Researcher: A phenylalanine, the only aromatic residue of the site, sits in a loop just past a helix lined with nonpolar and positively charged side chains. The target is a DUF7848 domain-containing protein from an unclassified Streptomyces.

Its sequence is: MPQRPSETGTGGKSRSYRFREFTLIPDDLPDAEPVTHALQCAVCEDQGDAKTDLAAAKAWAVRHLRSNPEHFTYRHIVQRPYRFQPGAWQ

The starting design is a 64-residue minibinder: MWMMMMRWRGKTEKEELEALMDTLLDFGVKLARKAKGEDRKKIIEQFVDIYEEMLEFLEELEKE

A model of the two together, with the target as the first chain:
């Protein structure tokens, strides 16, 4: 969780305090959740399973088009994990 | 030569195959949108078959 900045906004005063900046970045640690992809038909809102391989996610949409030859518009849904990364203490 | 160039340049065969699959889908959809009735269904069926075969090949590359 990000830490709150100091209320005074200044350092080196008669009172000692610390704060830490946090940055919201993509979570690329080895144990992070994978990025996943899914396609959803924009005409009927049916949605394929989430896949780590985009080509596999698109396969659902291609099969859906076969069953529904007039459904040409799709939404690409991406789930990308993020995390807060702490900076140096100030 | 093309396969050797892909390996030599550091790009994976997977990435190049995915790009080809995207190109094929783009053409297939364009053709299907211009066609009507049974012609459209036939065009879509052919692209579905091709795409699924390419996906199987892609999945085999991932095992290697």
């Amino acid at each position: 969780m990000p830490q709150r900045p100091s209320e005074t906004g200044t350092g080196g005063k008669s009172r000692s305090y610390r704060f830490r900046e946090f940055t919201l970045i993509p979570d690329d640690l080895p144990d992070a959740e994978p990025v996943t992809h899914a396609l959803q038909c924009a005409v009927c809102e049916d949605q394929g399973d989430a896949k780590t391989d985009l080509a596999a996610a698109k396969a659902w949409a291609v099969r859906h088009l076969r069953s529904n030859p007039e459904h040409f518009t799709y939404r690409h849904i991406v789930q990308r994990p993020y995390r807060f990364q702490p900076g140096a203490w100030q | 030569m093309w396969m050797m160039m892909m390996r030599w340049r550091g790009k994976t065969e997977k990435e190049e195959l995915e790009a080809l699959m995207d190109t094929l889908l783009d053409f297939g959809v364009k053709l299907a949108r211009k066609a009507k009735g049974e012609d459209r269904k036939k065009i879509i069926e052919q692209f579905v078959d091709i795409y699924e075969e390419m996906l199987e090949f892609l999945e085999e590359l991932e095992k290697e």

How do the two meet?

Modeller: All structures and binding effects here are predicted by a model, so experiments might show otherwise. The binder's second and third helices lie against the target helix spanning Ala55 to Arg66. They also reach target loop residues on either side: Asp53 at one end, and Pro69, Glu70 and Phe72 at the other.

Researcher: Take the starting design as the baseline, with all changes made on the binder. What do Glu45Asp and Glu62Lys do?

Modeller: Predicted binding is stronger, and this mutant becomes the baseline. Both positions are in the third helix. Glu62 puts a negative charge near the target's Asp53, whereas lysine forms a salt bridge with it. Asp45 also rests against target Arg66, which the glutamate only grazes. Turning repulsion into attraction is a plausible reason, though either change may contribute.

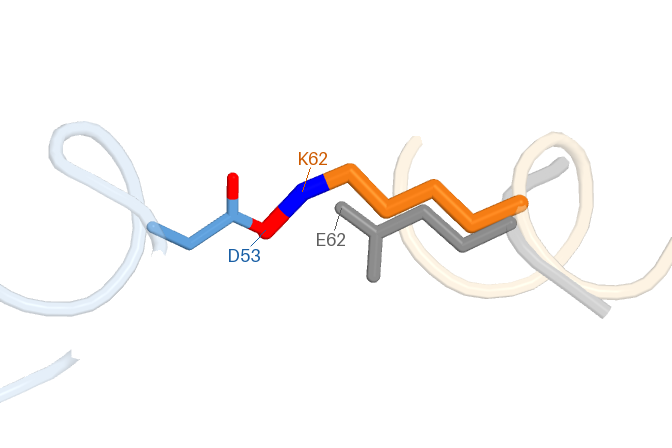
Glu62Lys beside target Asp53, with the old side chain gray, the new one orange and the target residue blue. Throughout, dashed lines are the polar contacts of just the one model drawn; only those that persist from model to model count as bonds in the text.

Researcher: What about Ile44Leu with Asp45Glu?

Modeller: The pair is computed to be very unfavorable, so the baseline stays. Ile44, in the third helix, nestles against target Leu65, Arg66 and Pro69. Leucine loses Pro69, while Glu45 still meets Arg66. The binder's Ala32 and Arg40 also lose target Phe72, and its Lys41 loses target Pro69. Isoleucine's branching close to the backbone may help seat this whole end against the loop.

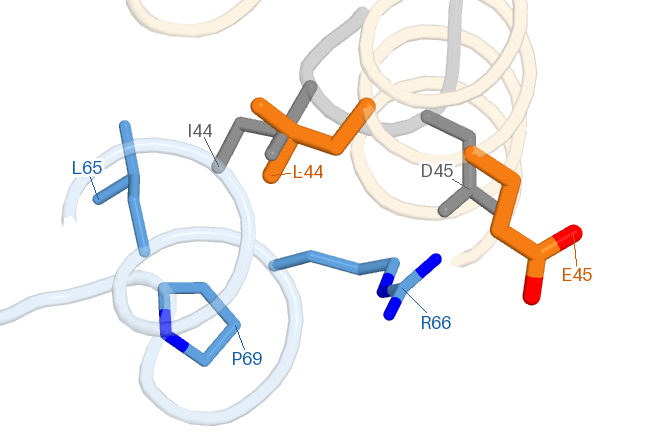
Ile44Leu and Asp45Glu with target Leu65, Arg66 and Pro69.

Researcher: And Asp45Tyr with Val48Phe?

Modeller: By the model, this mutant is far less likely to bind. In the baseline, both third-helix residues touch target Arg66, and Val48 also meets target Val62. The mutant has no reliable placement on the target. Two aromatic rings may be too bulky where the helices come close.

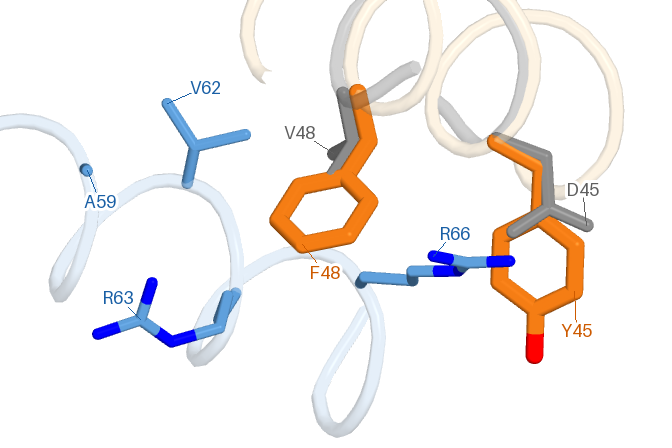
Val48Phe and Asp45Tyr with target Ala59, Val62, Arg63 and Arg66.

Researcher: How do Trp8Leu and Phe27Val fare?

Modeller: Together they are predicted to be helpful, and both join the baseline. Position 8 is in the first helix and position 27 in the second, and neither keeps in contact with the target before or after. The salt bridge from binder Arg40 to target Glu70 even disappears. The contacts do not explain this gain.

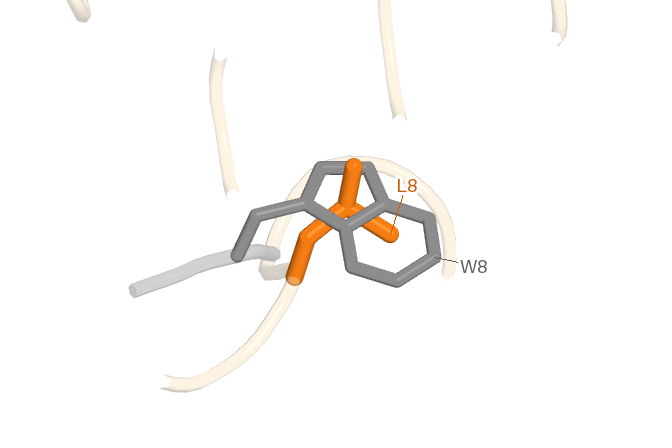
Trp8Leu, with no target residue near enough to draw.

Researcher: What happens with Asp26Glu, Arg33Lys, Leu55Lys and Lys62Glu?

Modeller: Predicted binding is much weaker, and the set is dropped. In the second helix, position 26 stays off the target and position 33 keeps touching target Phe72. In the third, Leu55 covers target Ala55 and Ala56, but lysine only brushes Ala55 and Ala59. Glu62 gives up the bridge to target Asp53. The binder's Tyr51 also loses its hydrogen bond to the backbone of target Ala55 and its contacts with target Lys58 and Ala59. A charge probably suits this alanine patch poorly, and the lost bridge may add to the cost.

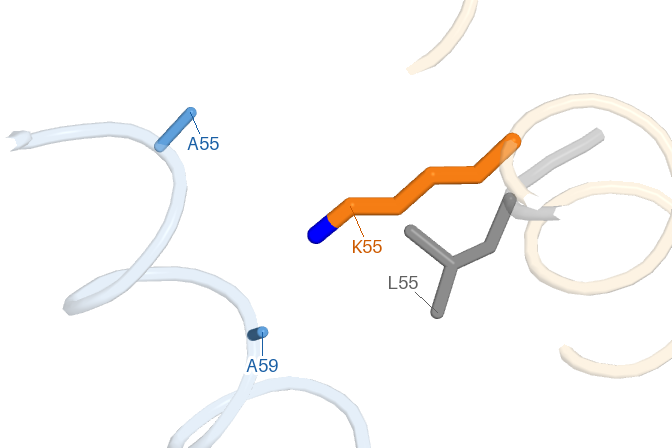
Leu55Lys with target Ala55 and Ala59, the old binder laid onto the new pose.

Researcher: Consider Glu18Lys, Met21Leu, Arg40Trp and Tyr51Trp.

Modeller: That mutant is far inferior by the score. On the baseline's second helix, Glu18 lies near target Asp53 and Met21 grazes target Ala55. On the third, Arg40 rests on target Pro69 and Phe72, and Tyr51 makes its backbone hydrogen bond. The new contacts are too uncertain to read. Tryptophan is bulky and lacks tyrosine's hydroxyl, which might outweigh any relief of repulsion at position 18.

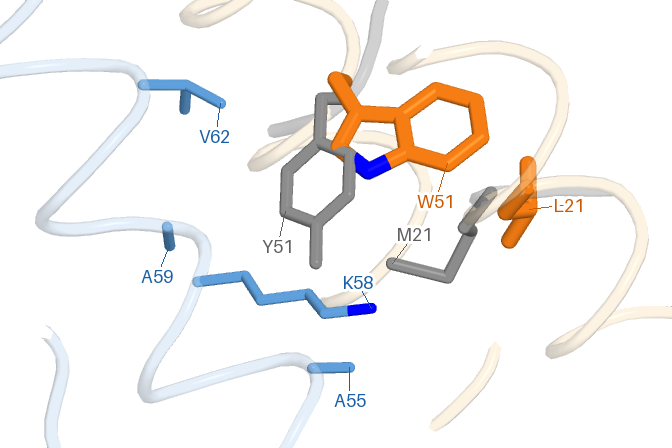
Tyr51Trp and Met21Leu laid onto the baseline pose, with target Ala55, Lys58, Ala59 and Val62.

Researcher: What of Lys11Met, Glu18Ile, Arg33Lys and Ile50Glu?

Modeller: This set is computed to be favorable, and all four enter the baseline. Ile18 makes no lasting target contact, but it removes a negative charge near target Asp53. Lys33 lies against target Phe72 as the arginine does. Position 11, in a loop, and position 50, in the third helix, stay off the interface. Less repulsion is a reasonable inference, though no change is isolated.

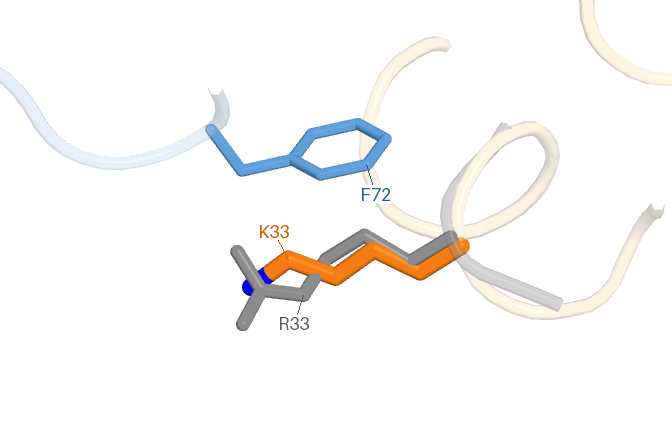
Arg33Lys beside target Phe72.

Researcher: And Thr12Asn with Gln46Glu?

Modeller: Predicted binding is about the same, so the baseline is kept. Neither loop position 12 nor third-helix position 46 engages the target steadily with either side chain, which fits the result.

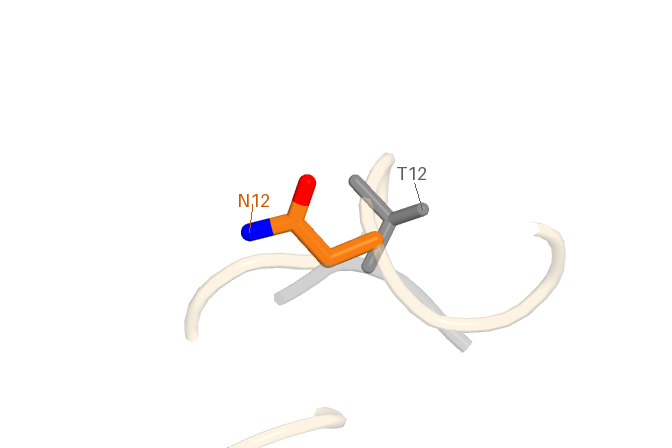
Thr12Asn, with no target residue close enough to show.

Researcher: How does Phe47Gln with Leu58Lys compare?

Modeller: It is less likely to bind, by the model, and is not kept. Both changes are in the third helix. Phe47 skims target Val62 and Leu65, while glutamine settles against Val62. Leu58 skims target Asp53 and Ala55, while lysine bridges to the first and leans on the second. However, the binder's Lys62 loses its own bridge to Asp53, its Asp49 loses one to target Arg66, and its Glu52 fits less closely against target Arg63. The two lysines may compete for one acid.

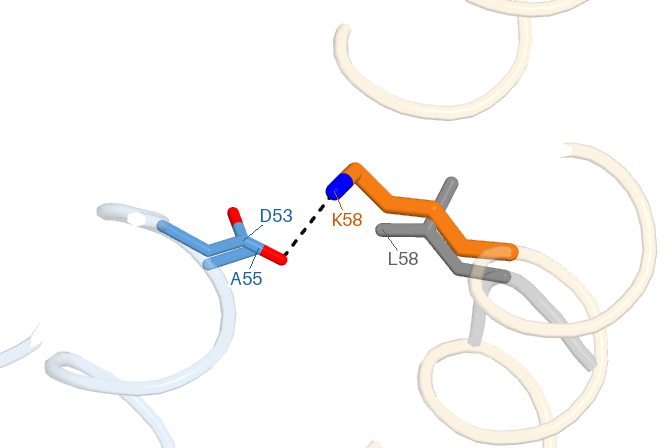
Leu58Lys with target Asp53 and Ala55.

Researcher: What do Lys33Arg, Ile44Thr, Glu52Gln and Glu59Lys give?

Modeller: They are predicted to be very harmful, with no dependable bound arrangement. Arginine at 33 touches target Phe72 in earlier baselines, and Glu59Lys removes a third-helix acid near target Asp53, so the other two look likelier causes. Threonine puts a hydroxyl into Ile44's largely nonpolar contact, and glutamine lacks the charge that pairs Glu52 with target Arg63.

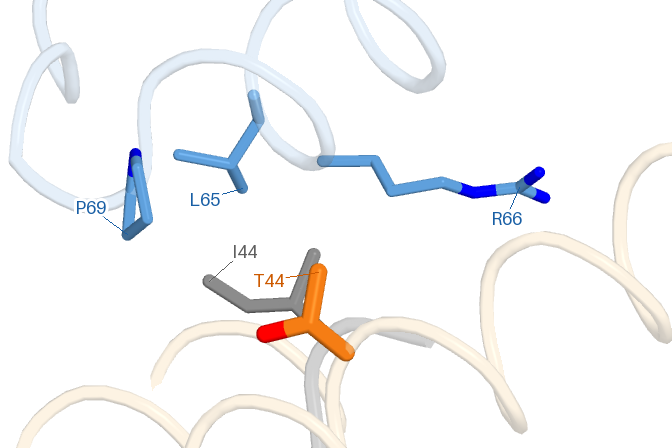
Ile44Thr with target Leu65, Arg66 and Pro69.

Researcher: What about Asp26Glu and Lys36Glu?

Modeller: They are predicted to be harmless but bring no gain, and the baseline stands. Position 26 in the second helix and position 36 in the following loop have no stable target partner either way, which may be why even a charge reversal is tolerated.

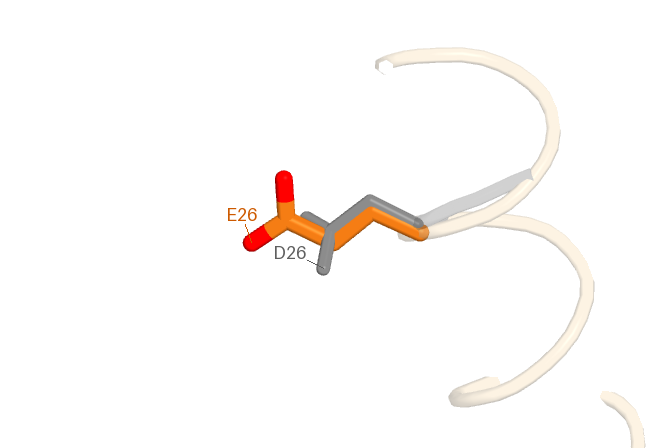
Asp26Glu, with no target residue within drawing range.

Researcher: Take Leu25Met, Val29Leu, Asp45Pro and Phe47Met.

Modeller: The combination is computed to be strongly unfavorable. In the baseline's second helix, Leu25 lies against target Lys58 and Val62, and Val29 against target Phe72. Asp45 now bridges to target Arg66, and Phe47 makes only glancing contact. The model cannot place the mutant with confidence. Proline removes that charge and tends to disrupt helices, though the reshaped nonpolar residues could matter too.

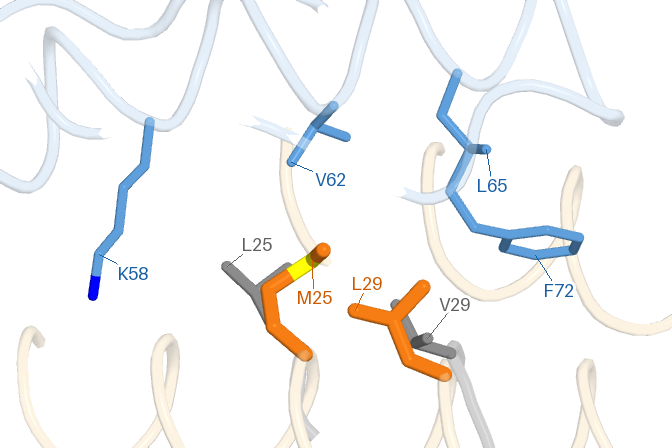
Leu25Met and Val29Leu with target Lys58, Val62, Leu65 and Phe72.

Researcher: And Ala32Ser, Arg40Trp, Phe47Ser and Glu52Met?

Modeller: Predicted binding is far weaker, and the mutant's position is uncertain. Ala32, in the second helix, and Arg40 both touch target Phe72 in the baseline, so the changes bring polarity and bulk beside that ring. Serine at 47 removes a large nonpolar group, and methionine at 52 cannot form the salt bridge with target Arg63. Any of these could contribute.

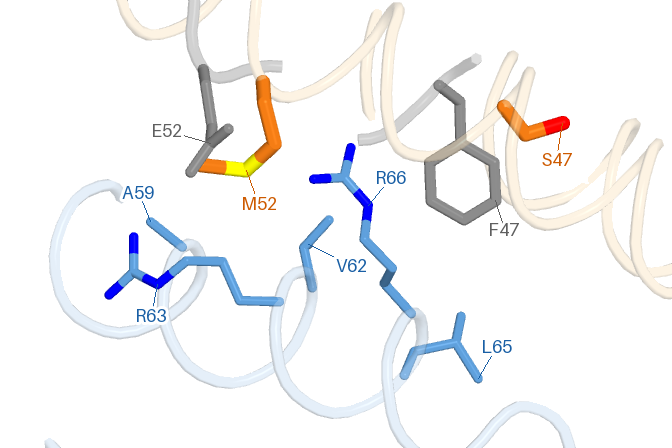
Glu52Met and Phe47Ser with target Ala59, Val62, Arg63, Leu65 and Arg66.

Researcher: How do Leu25Trp, Asp49Pro, Tyr51His and Glu52Leu fare?

Modeller: By the score they are greatly inferior, and no trustworthy complex emerges. The baseline's Asp49 and Glu52 pair with target Arg66 and Arg63, and both charges go while a proline enters the third helix. Histidine may fall short of the target backbone that Tyr51 reaches, and tryptophan may crowd target Lys58 and Val62 where Leu25 fits.

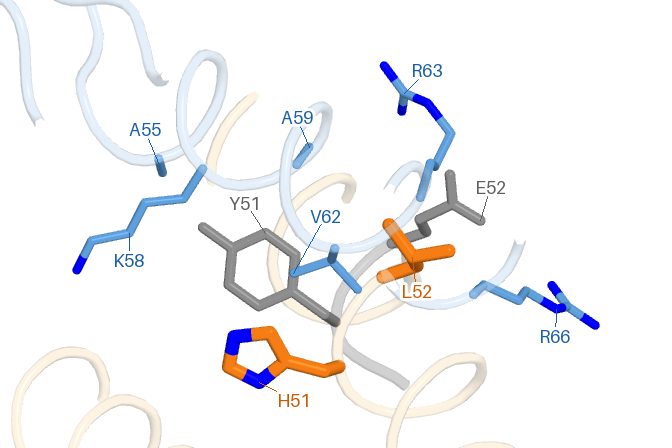
Glu52Leu and Tyr51His with target Ala55, Lys58, Ala59, Val62, Arg63 and Arg66.

Researcher: What follows from Met21Thr, Asp22Tyr, Ile44Phe and Glu52Arg?

Modeller: The model rates this mutant much less likely to bind and leaves its contacts unresolved. Met21 only grazes target Ala55, but its neighbor Asp22 bridges to target Lys58, which tyrosine cannot do. Arginine at 52 would face target Arg63 with a like charge, and phenylalanine may overfill Ile44's place. The target's basic helix plausibly favors the acids.

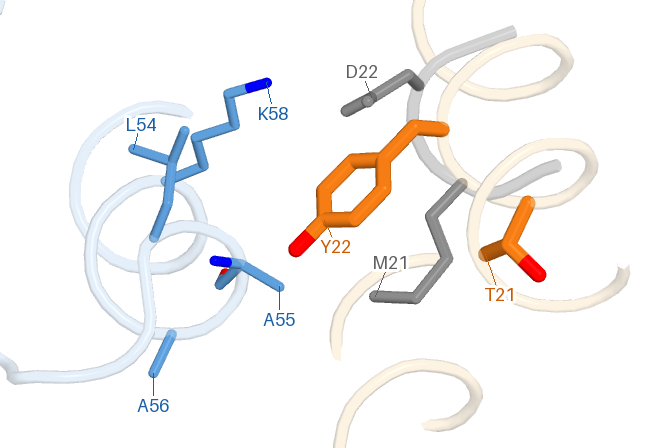
Asp22Tyr and Met21Thr laid onto the baseline pose, with target Leu54, Ala55, Ala56 and Lys58.

Researcher: And Asp26Glu with Lys63Arg?

Modeller: The pair is computed to be about neutral and is not carried forward. Both changes preserve charge, and neither position 26 nor position 63, at the end of the third helix, holds a target contact before or after.

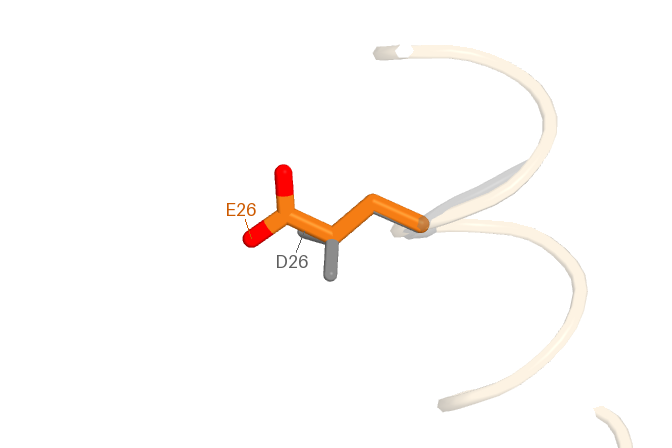
Asp26Glu, with no target residue near enough to appear.

Researcher: What about Arg40Pro with Ile44Val?

Modeller: This mutant is predicted to be very harmful to binding, and it cannot be placed reliably. Arg40 and Ile44 lie a helical turn apart and share target Pro69, with Arg40 also reaching target Phe72 and Ile44 target Leu65 and Arg66. Both replacements are smaller and may leave that surface poorly covered, and proline also constrains the backbone.

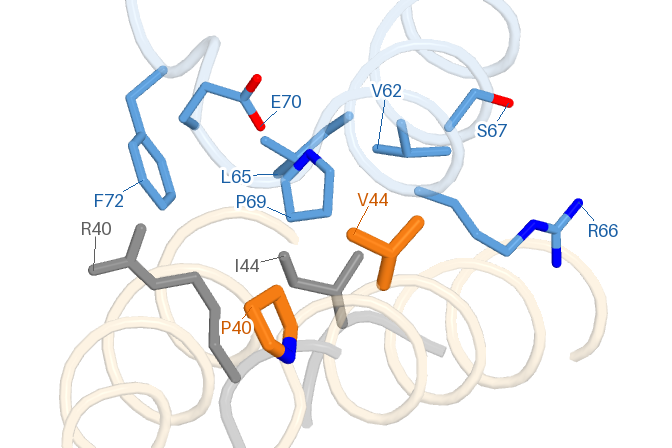
Ile44Val and Arg40Pro laid onto the baseline pose, with target residues including Leu65, Arg66, Pro69 and Phe72.

Researcher: How does Arg40His with Glu59Asp compare?

Modeller: It is far inferior by the score. His40 keeps the contacts with target Pro69 and Phe72 and adds a hydrogen bond to the Pro69 backbone. Asp59, like the glutamate, sits near the like charge of target Asp53. The binder's Phe47 and Tyr51 even gain contact with target Leu65 and Val62, respectively. These contacts do not account for the drop.

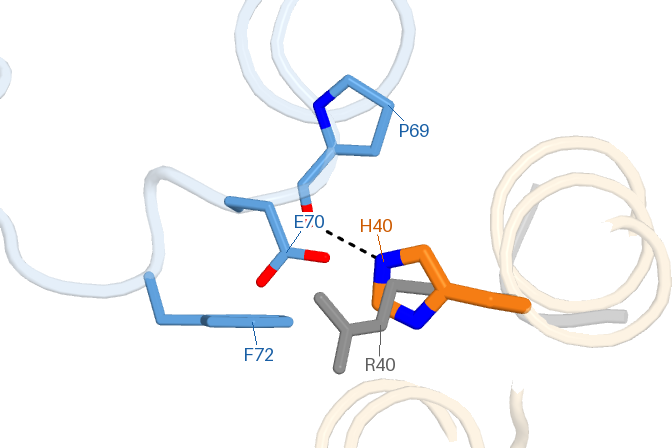
Arg40His with target Pro69, Glu70 and Phe72.

Researcher: What do Phe47Val and Glu52Asp do?

Modeller: Predicted binding is essentially unchanged, and the baseline stays. Val47 still brushes target Val62 but no longer Leu65. Asp52 keeps the salt bridge to target Arg63 without the glutamate's close packing. Binder Ala32 loses target Phe72, and binder Asp49 its bridge to target Arg66. This suggests that charge matters more than length at position 52.

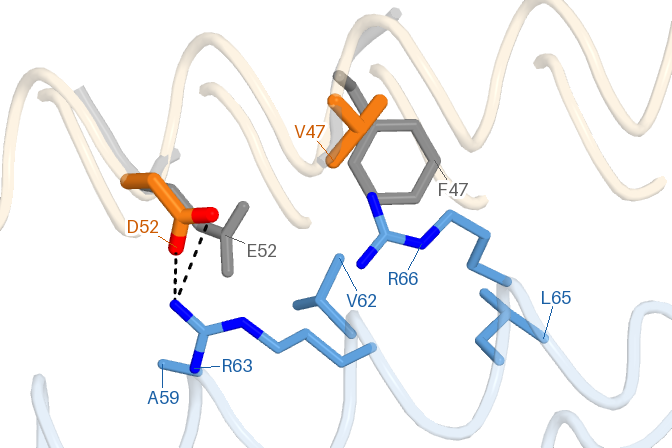
Glu52Asp and Phe47Val with target Ala59, Val62, Arg63, Leu65 and Arg66.

Researcher: Which design is best overall?

Modeller: It is the baseline carrying Trp8Leu, Lys11Met, Glu18Ile, Phe27Val, Arg33Lys, Glu45Asp, Ile50Glu and Glu62Lys. Its predicted binding is much stronger than the starting design's, and its interface is modelled with confidence.

Its sequence is: MWMMMMRLRGMTEKEELIALMDTLLDVGVKLAKKAKGEDRKKIIDQFVDEYEEMLEFLEELKKE

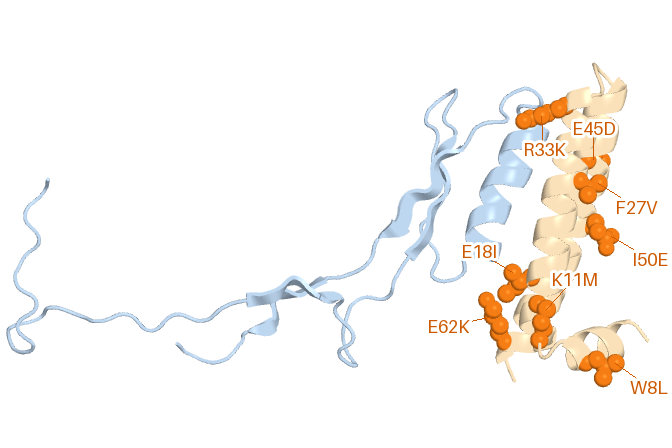
The whole final complex, with the target pale blue, the binder pale orange and side chains that differ from the start as orange spheres.

Researcher: What does this target want from a binder?

Modeller: The predictions favor a snug nonpolar center bordered by complementary charges, although the changes come in groups, so each position's role is an inference. On the binder, Leu25 and Val48 cover target Val62, and Leu55 covers target Ala55 and Ala56. Tyr51 supplies a ring and a hydrogen bond to the target backbone. Ile44 fits against target Leu65, Arg66 and Pro69, and every mutant replacing it is computed to be much worse. The binder's Val29, Ala32, Lys33 and Arg40 surround target Phe72, with lysine or arginine both acceptable at 33 and arginine favored at 40.

For charge, the predictions favor binder acids facing the basic helix: Asp22 for target Lys58, Asp45 and Asp49 for target Arg66, and glutamate or aspartate at 52 for target Arg63. Near target Asp53 they favor a lysine at binder position 62 and fewer acids, though binder Glu59 remains. They argue against larger aromatics in close-fitting positions, prolines in the third helix, a charge on the alanine patch, and new salt bridges that come at the expense of existing ones.